Scientist: What is the target, and where does the binder sit?

Colleague: It is a helix-turn-helix protein from Hydrogenoanaerobacterium saccharovorans, possibly just one domain. An antibody Fv covers its lysine- and arginine-rich first helix and the neighbouring segments. All structures and binding effects here are computed predictions, not measurements.

Scientist: The target sequence is: MNLMTKIEARRKCKGLSRAELSRQSGVPIRTLESWEAGINVPRDVYQLYKVSKVLNCHIENLIEVDDD

The starting binder is: VH: EVQLVESGAEVKKPGASVKVSCKASGYTFRISIMHWVRQAPGQRLEWMGWILIIDGKTKYSQKFQDRVTITRDTSASTAYMELSSLRSEDTAIYYCARMDLGDSSSVDSSFPWYLGYWGQGTLVTVSS VL: QSALTQPASVSGSPGQSITISCTGTSSDVGGYNHVSWFQQHPGKAPKLMLYDVSKRPSGVSSRFSGSKSGNTASLTISGLQAEDEADYYCSSSAGDDTLVFGGGTKLTVL

Folding the sequences together gives this model.
């Protein structure tokens, strides 16, 4: 219920489907699905960077770190 | 049932500030965006800004960006809008409105950008 | 930031269909499929009637329909009823994740 990842929240804030984010970032849709579901931690900083450019934010805004 | 309950009406003098609250219930507050929209008497709806609850990111209308601050307190399920340097033109009803981010799902659909639920509105009157 | 353009008023008789237009630019209505329509009765908060141009929320009558062509979106109300008399606003996403409303249309049912 409260498990939405920051990647998913930021994508939805932009009004993008996962397919649209995949097309614009060049990151495969299965990769985005895995990252948003929290199944896999993003490992490829270059793919994450491409996503951050589409979402107009910084890489650190898209990872699940304790901001406190 | 989703509810957005705003704080009571306010009367302010020019130059003061006002902070309106919007308490949410009946849904997961963290998975939403809260918008603030105002309506002066007899006038159109005017978008002021939004806050992404999960991380506090805000976006403001260019008209209000120098005077508006939108915040949230996740533990209280409450969003706030503060408008400073009030003028008589700021007399209006101020609404909060929720954009639901939905549950996490494997099904990919085009995510709709819409304001589905609205608070009852807070009348702010600015007079000398 | 300019409001989206709507006619100031529209009228119709019970049972007729009416259409309300909402004209923007390629940077909002023309560039996004995030057009919503709101109904507002006097003294009440706006109520969402349509989103994503043509989708109805649960509980909204199928008499309300929407479409878009170029920079203009349209709300059509068929089978007009007295309770449809209200103000109607469109909204659209605009550039840089902002939102813009139309100027509003007063619907009178004669």
């Amino acid at each position: 219920m409260n498990l939405m990842t920051k990647i998913e929240a930021r994508r939805k804030c932009k009004g993008l489907s996962r397919a649209e984010l995949s097309r614009q970032s060049g990151v495969p849709i299965r990769t985005l699905e895995s990252w948003e579901a929290g199944i896999n931690v993003p490992r490829d900083v270059y793919q994450l960077y491409k996503v951050s450019k589409v979402l107009n934010c910084h890489i650190e805004n898209l990872i699940e770190v304790d901001d406190d | 049932e989703v509810q957005l309950v705003e704080s009571g009406a306010e009367v302010k003098k020019p130059g003061a500030s006002v902070k309106v609250s919007c308490k949410a219930s009946g849904y997961t507050f963290r998975i939403s965006i809260m918008h603030w929209v105002r309506q002066a008497p007899g006038q159109r709806l005017e978008w002021m800004g939004w806050i992404l609850i999960i991380d506090g990111k805000t976006k403001y209308s260019q008209k209000f960006q120098d005077r508006v601050t939108i915040t949230r307190d996740t533990s209280a399920s409450t969003a706030y809008m503060e408008l400073s340097s009030l003028r008589s033109e700021d007399t209006a009803i101020y609404y909060c409105a929720r954009m639901d981010l939905g549950d996490s799902s494997s099904v990919d659909s085009s995510f709709p950008w819409y304001l589905g639920y609205w608070g009852q509105g807070t009348l702010v009157t600015v007079s000398s | 930031q300019s409001a989206l353009t709507q006619p100031a008023s529209v009228s119709g008789s019970p049972g007729q269909s009416i259409t309300i237009s909402c004209t923007g630019t390629s940077s909002d209505v023309g560039g996004y499929n995030h057009v919503s329509w709101f109904q507002q009765h006097p003294g009440k908060a706006p109520k969402l009637m349509l989103y994503d141009v043509s989708k109805r929320p649960s509980g909204v009558s199928s008499r309300f329909s929407g479409s878009k062509s170029g920079n203009t979106a349209s709300l059509t109300i068929s089978g007009l009823q007295a309770e449809d008399e209200a103000d109607y606003y469109c909204s659209s996403s605009a550039g840089d994740d902002t939102l813009v409303f139309g100027g509003g249309t007063k619907l009178t049912v004669l």

Numbering is sequential along each chain. H: and L: mark the binder's heavy and light chains; target residues have no prefix.

The first step is H:L101Y with H:F111H. The leucine rests against M4, A9 and K12, its backbone hydrogen-bonding to K12, which the phenylalanine also touches. Could you tell me whether affinity improves?

Colleague: No, predicted affinity drops sharply. No reliable pose emerges, so the cause is uncertain. The start remains our reference, the best design so far, on which each step builds.

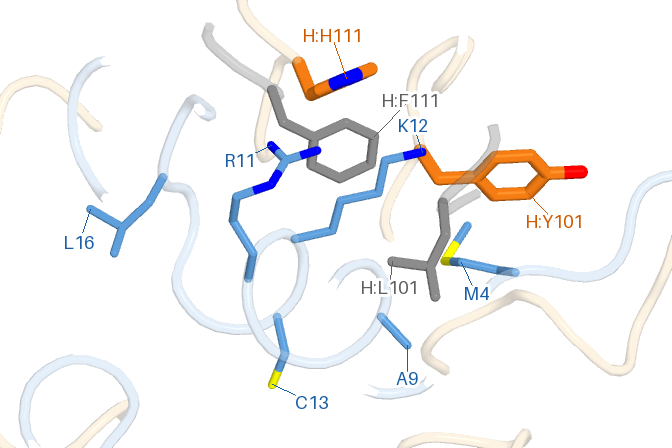
H:L101Y and H:F111H are shown near M4, A9 and K12, with old side chains gray, new ones orange and target residues blue. These views use one predicted model apiece and draw its polar contacts as dashes; the text follows the consensus of the predictions, so the two can differ.

Scientist: H:S104 hydrogen-bonds to E8, and the H:S106 backbone to R18. Does H:S104Y with H:S106Y strengthen the hold?

Colleague: No, modelled binding gets weaker. The pose is uncertain, though two bulky rings may fit this loop poorly.

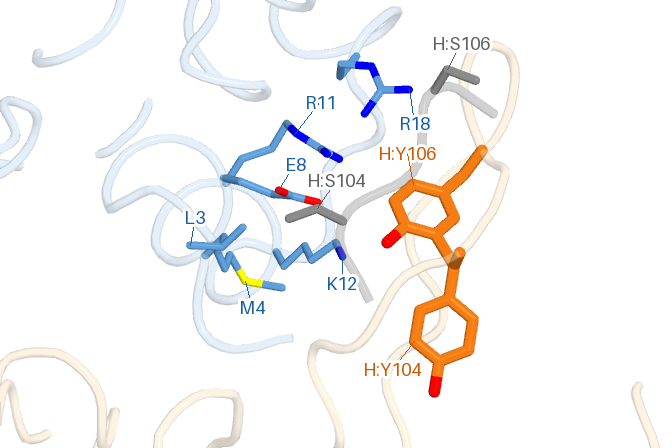
H:S104Y and H:S106Y are overlaid on the earlier pose near E8 and R18.

Scientist: H:K57 lies against R10, while L:S93 has no steady contact. Is H:K57L with L:S93K likely to gain or lose affinity?

Colleague: Likely to gain, by prediction, and both enter the reference. The leucine still meets R10 and the new lysine grazes C13 and K14, though H:L52 eases off R10. Removing a positive charge beside arginine may help, but neither mutation is isolated.

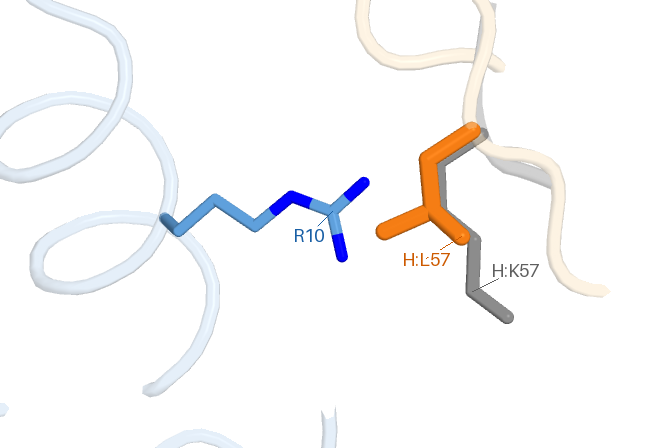
H:K57L is shown beside R10.

Scientist: H:D108 touches S17 and R18 and hydrogen-bonds to the R18 and A19 backbones. Is H:D108P, with H:L101V at the M4, A9 and K12 patch, bad news?

Colleague: Yes, predicted binding suffers badly. Without a trustworthy pose, I can only suggest that valine reaches too little or proline distorts the loop.

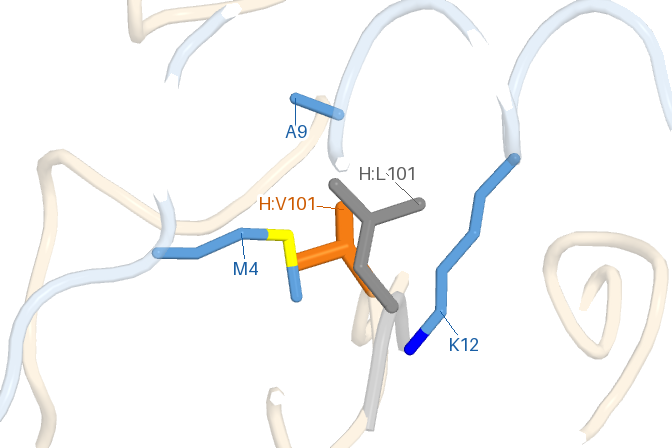
H:L101V is shown with M4, A9 and K12.

Scientist: H:R30 touches L3 and hydrogen-bonds to the M4 backbone; H:L57 meets R10. Does H:R30L with H:L57E improve affinity?

Colleague: No, computed affinity drops. Glutamate gains a salt bridge to R10 and leucine still touches L3, but the M4 bond goes, as does H:I54's contact with K6. Those losses may outweigh the bridge.

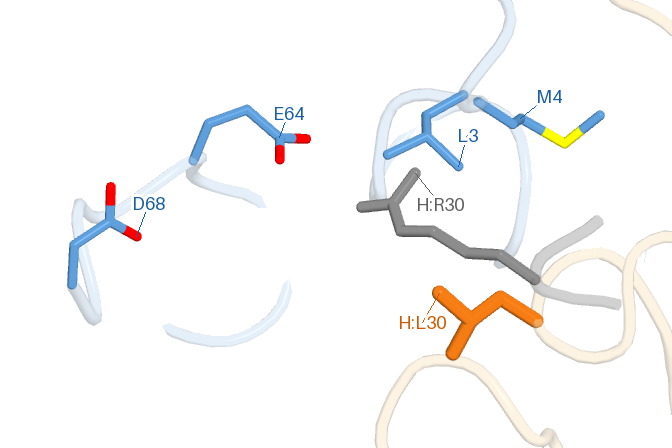
H:R30L is shown with L3, M4 and E64.

Scientist: H:L52 now only skims A9 and R10, while H:L101 occupies its usual patch. Does H:L52A with H:L101M strengthen binding?

Colleague: No, predicted binding gets much weaker. Alanine just brushes C13. Methionine keeps M4, A9 and the backbone bond but stops packing against K12. Both changes may loosen the hydrophobic fit.

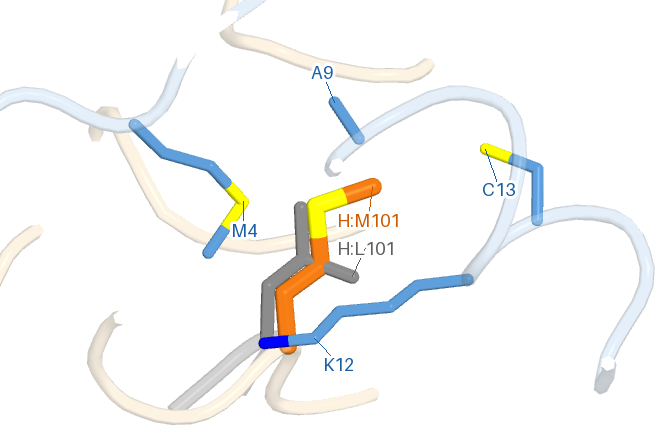
H:L101M is shown with M4, A9 and K12.

Scientist: Assess H:L101F, at that same patch, with H:S109A, whose serine grazes S17.

Colleague: It is expected to lose a lot of affinity. Phenylalanine keeps leucine's contacts, alanine brushes R11 and S17, and H:D108 stops packing on S17. The contacts hardly explain so large a loss; perhaps the ring's shape fits poorly.

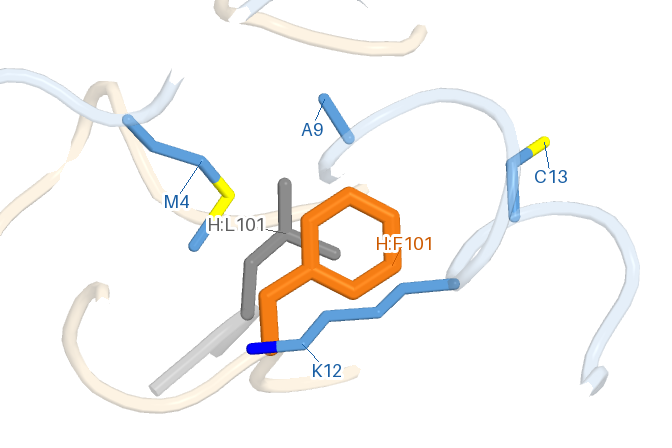
H:L101F is shown with M4, A9 and K12.

Scientist: H:S106 bonds to R18, and H:D108 engages S17 through A19. Frankly, is H:S106T with H:D108S bad news?

Colleague: No, the prediction is neutral, and the reference stays. Threonine skims S17 and R18, serine has no steady contact, and the bonds from H:S104 to E8 and H:S105 to R18 disappear. These polar contacts may be worth little, since water can replace them.

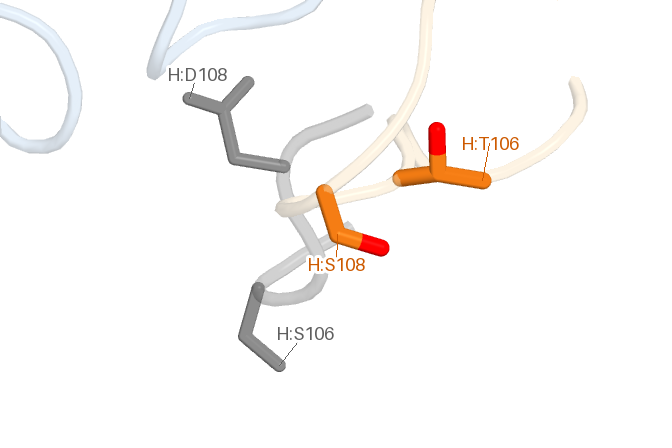
H:D108S and H:S106T are shown with the old binder overlaid on the new pose and no target residue close enough to draw.

Scientist: H:I31 rests on M4, and H:L57 on R10. Would H:I31E with H:L57G improve affinity?

Colleague: Yes, predicted affinity improves, making this the reference. Glutamate keeps the M4 packing and adds a hydrogen bond to its backbone. Glycine scarcely reaches R10, but H:L52 settles against it again. The new bond, the extra room or both could contribute.

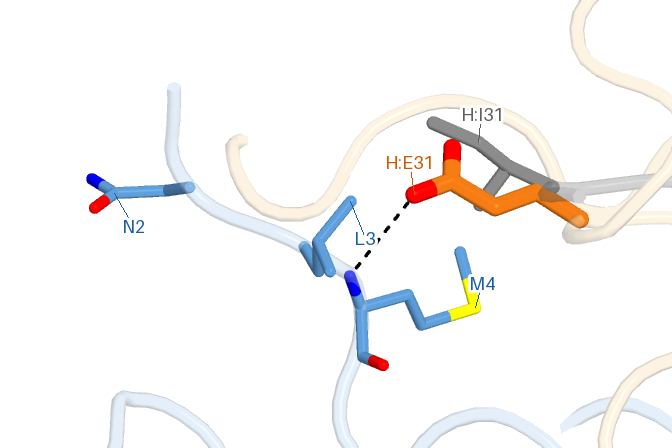
H:I31E is shown with N2, L3 and M4.

Scientist: H:S109 brushes L16 and S17; L:D97 packs against K14 and forms a salt bridge with it. Does H:S109N with L:D97Y tighten the hold?

Colleague: No, modelled binding weakens. Asparagine makes no steady contact, and tyrosine touches K14 without pairing with its charge, a plausible cost. H:W113 also loses its bond to the C13 backbone, while H:R30 trades L3 for a salt bridge with E64.

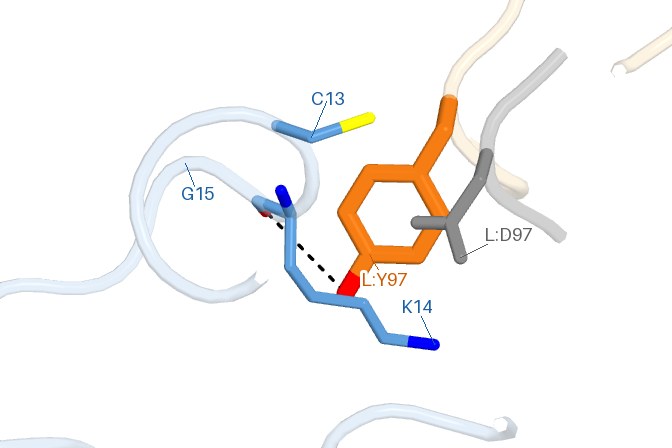
L:D97Y is shown with C13, K14 and G15.

Scientist: H:L52 leans on R10, and the H:D103 backbone bonds to K12. Is H:L52E with H:D103S a likely gain or loss?

Colleague: A large predicted loss. Glutamate touches A9 and forms both a salt bridge with R10 and a bond to its backbone, while serine loses K12. Partly burying a charge may cost more than those bonds repay, though either mutation could be responsible.

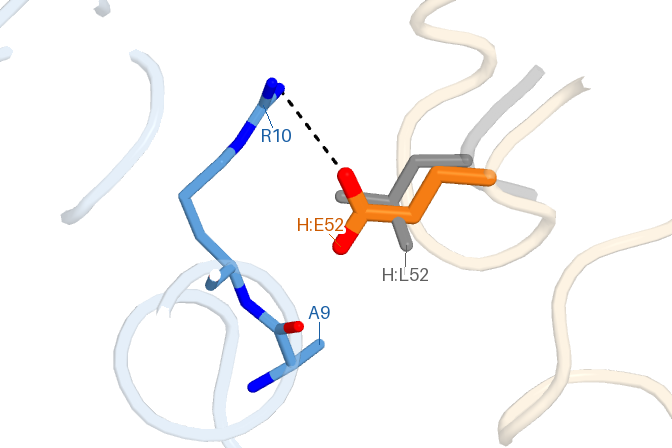
H:L52E is shown with A9 and R10.

Scientist: H:D55 pairs with R10 and hydrogen-bonds to N61. Is H:D55E, with H:L52I at the other R10 contact, bad news?

Colleague: Yes, computed binding suffers. Isoleucine touches R10 and C13; glutamate keeps the bridge and meets K6 but loses N61. H:I54 leaves A9, while L:K93 gains packing on K14. Even similar side chains may upset the geometry here.

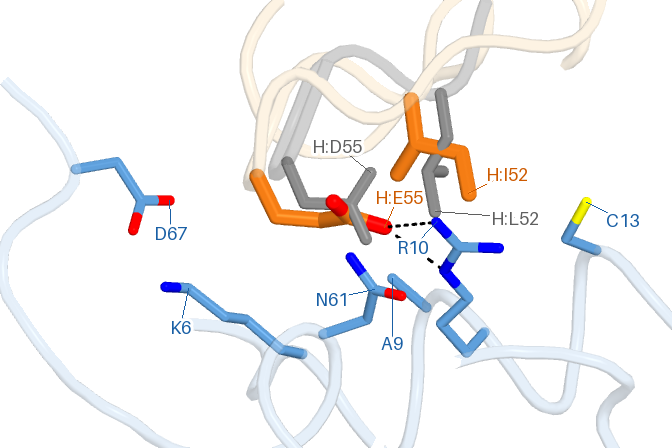
H:D55E and H:L52I are shown with K6, R10, C13 and N61.

Scientist: H:I54 sits against K6 and A9, and H:S109 skims L16 and S17. Can you tell me whether H:I54Y with H:S109I improves affinity?

Colleague: No, predicted affinity drops steeply. Tyrosine spreads over M4, T5, K6 and A9 and bonds to the M4 backbone, while isoleucine grazes S17. However, H:R30 loses both L3 and M4, so the ring may displace a useful neighbour.

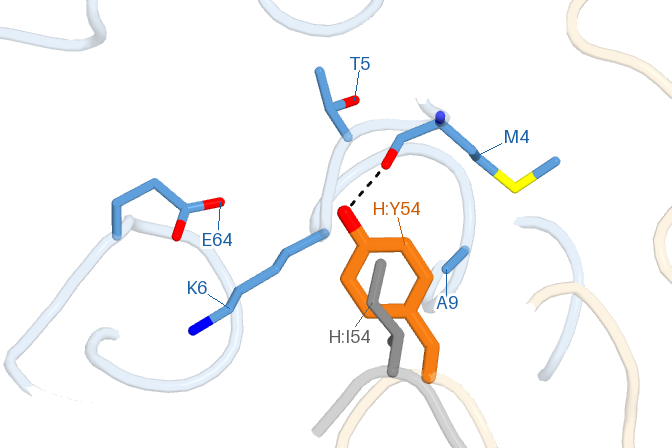
H:I54Y is shown with M4, T5, K6 and A9.

Scientist: H:I33 covers C13, and H:L101 covers M4, A9 and K12. Does H:I33P with H:L101V strengthen binding?

Colleague: No, it is modelled as far weaker. Proline hardly reaches C13 and valine has no steady contact. H:D103 loses its K12 bond, and H:D108 its R18 packing and A19 bond. Shortening the leucine may unseat the loop, though proline could share the blame.

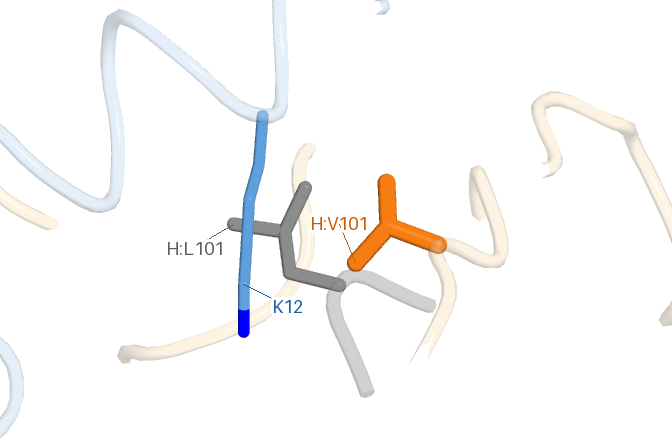
H:L101V is shown near K12, with the old binder overlaid on the new pose.

Scientist: H:D103 bonds to K12 through its backbone, and H:S110 lightly touches G15, L16, S17 and E20. How do you assess H:D103R with H:S110Q?

Colleague: It is predicted to gain affinity and becomes the reference. Arginine keeps the backbone bond, and glutamine brushes G15 and S17. Yet H:R30 loses L3, H:E31 its M4 bond and H:S104 its E8 bond, so the contacts don't explain the gain.

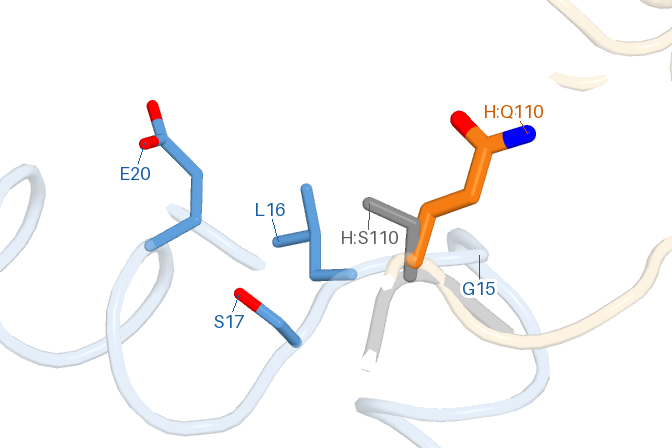
H:S110Q is shown with G15, L16, S17 and E20.

Scientist: Which design is best overall?

Colleague: That one, carrying H:I31E, H:K57G, H:D103R, H:S110Q and L:S93K. Its predicted binding is far better than the start's, with a confidently modelled interface. Its sequence is: VH: EVQLVESGAEVKKPGASVKVSCKASGYTFRESIMHWVRQAPGQRLEWMGWILIIDGGTKYSQKFQDRVTITRDTSASTAYMELSSLRSEDTAIYYCARMDLGRSSSVDSQFPWYLGYWGQGTLVTVSS VL: QSALTQPASVSGSPGQSITISCTGTSSDVGGYNHVSWFQQHPGKAPKLMLYDVSKRPSGVSSRFSGSKSGNTASLTISGLQAEDEADYYCSSKAGDDTLVFGGGTKLTVL

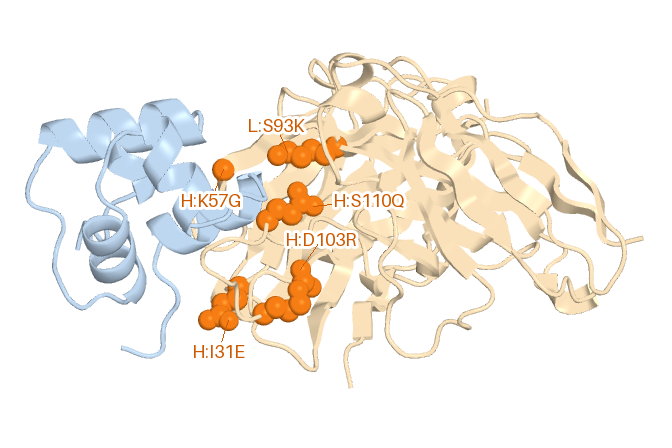
The final complex shows the target in pale blue, the binder in pale orange and side chains changed from the start as orange spheres.

Scientist: So what does this target want from a binder?

Colleague: The predictions favor closely fitted hydrophobic side chains along the first helix: H:L101 on M4, A9 and K12, H:F111 on K12, H:L52 on R10, H:I54 on K6 and A9, and H:I33 and H:W50 on C13. Around them, they favor the acids H:D55 and L:D97 opposite R10 and K14, with H:R30 and H:W113 donating hydrogen bonds to the target backbone. H:57 needs no side chain, and the H:D108 contacts appear dispensable.

They argue against replacing H:L101, since every variant doing so fares far worse, and against a charge at H:52, a bulky ring at H:54 or proline at H:33 or H:108. Because the mutations come in pairs, these single-position lessons remain inferences. An added salt bridge or a broader contact is no guarantee of better predicted binding.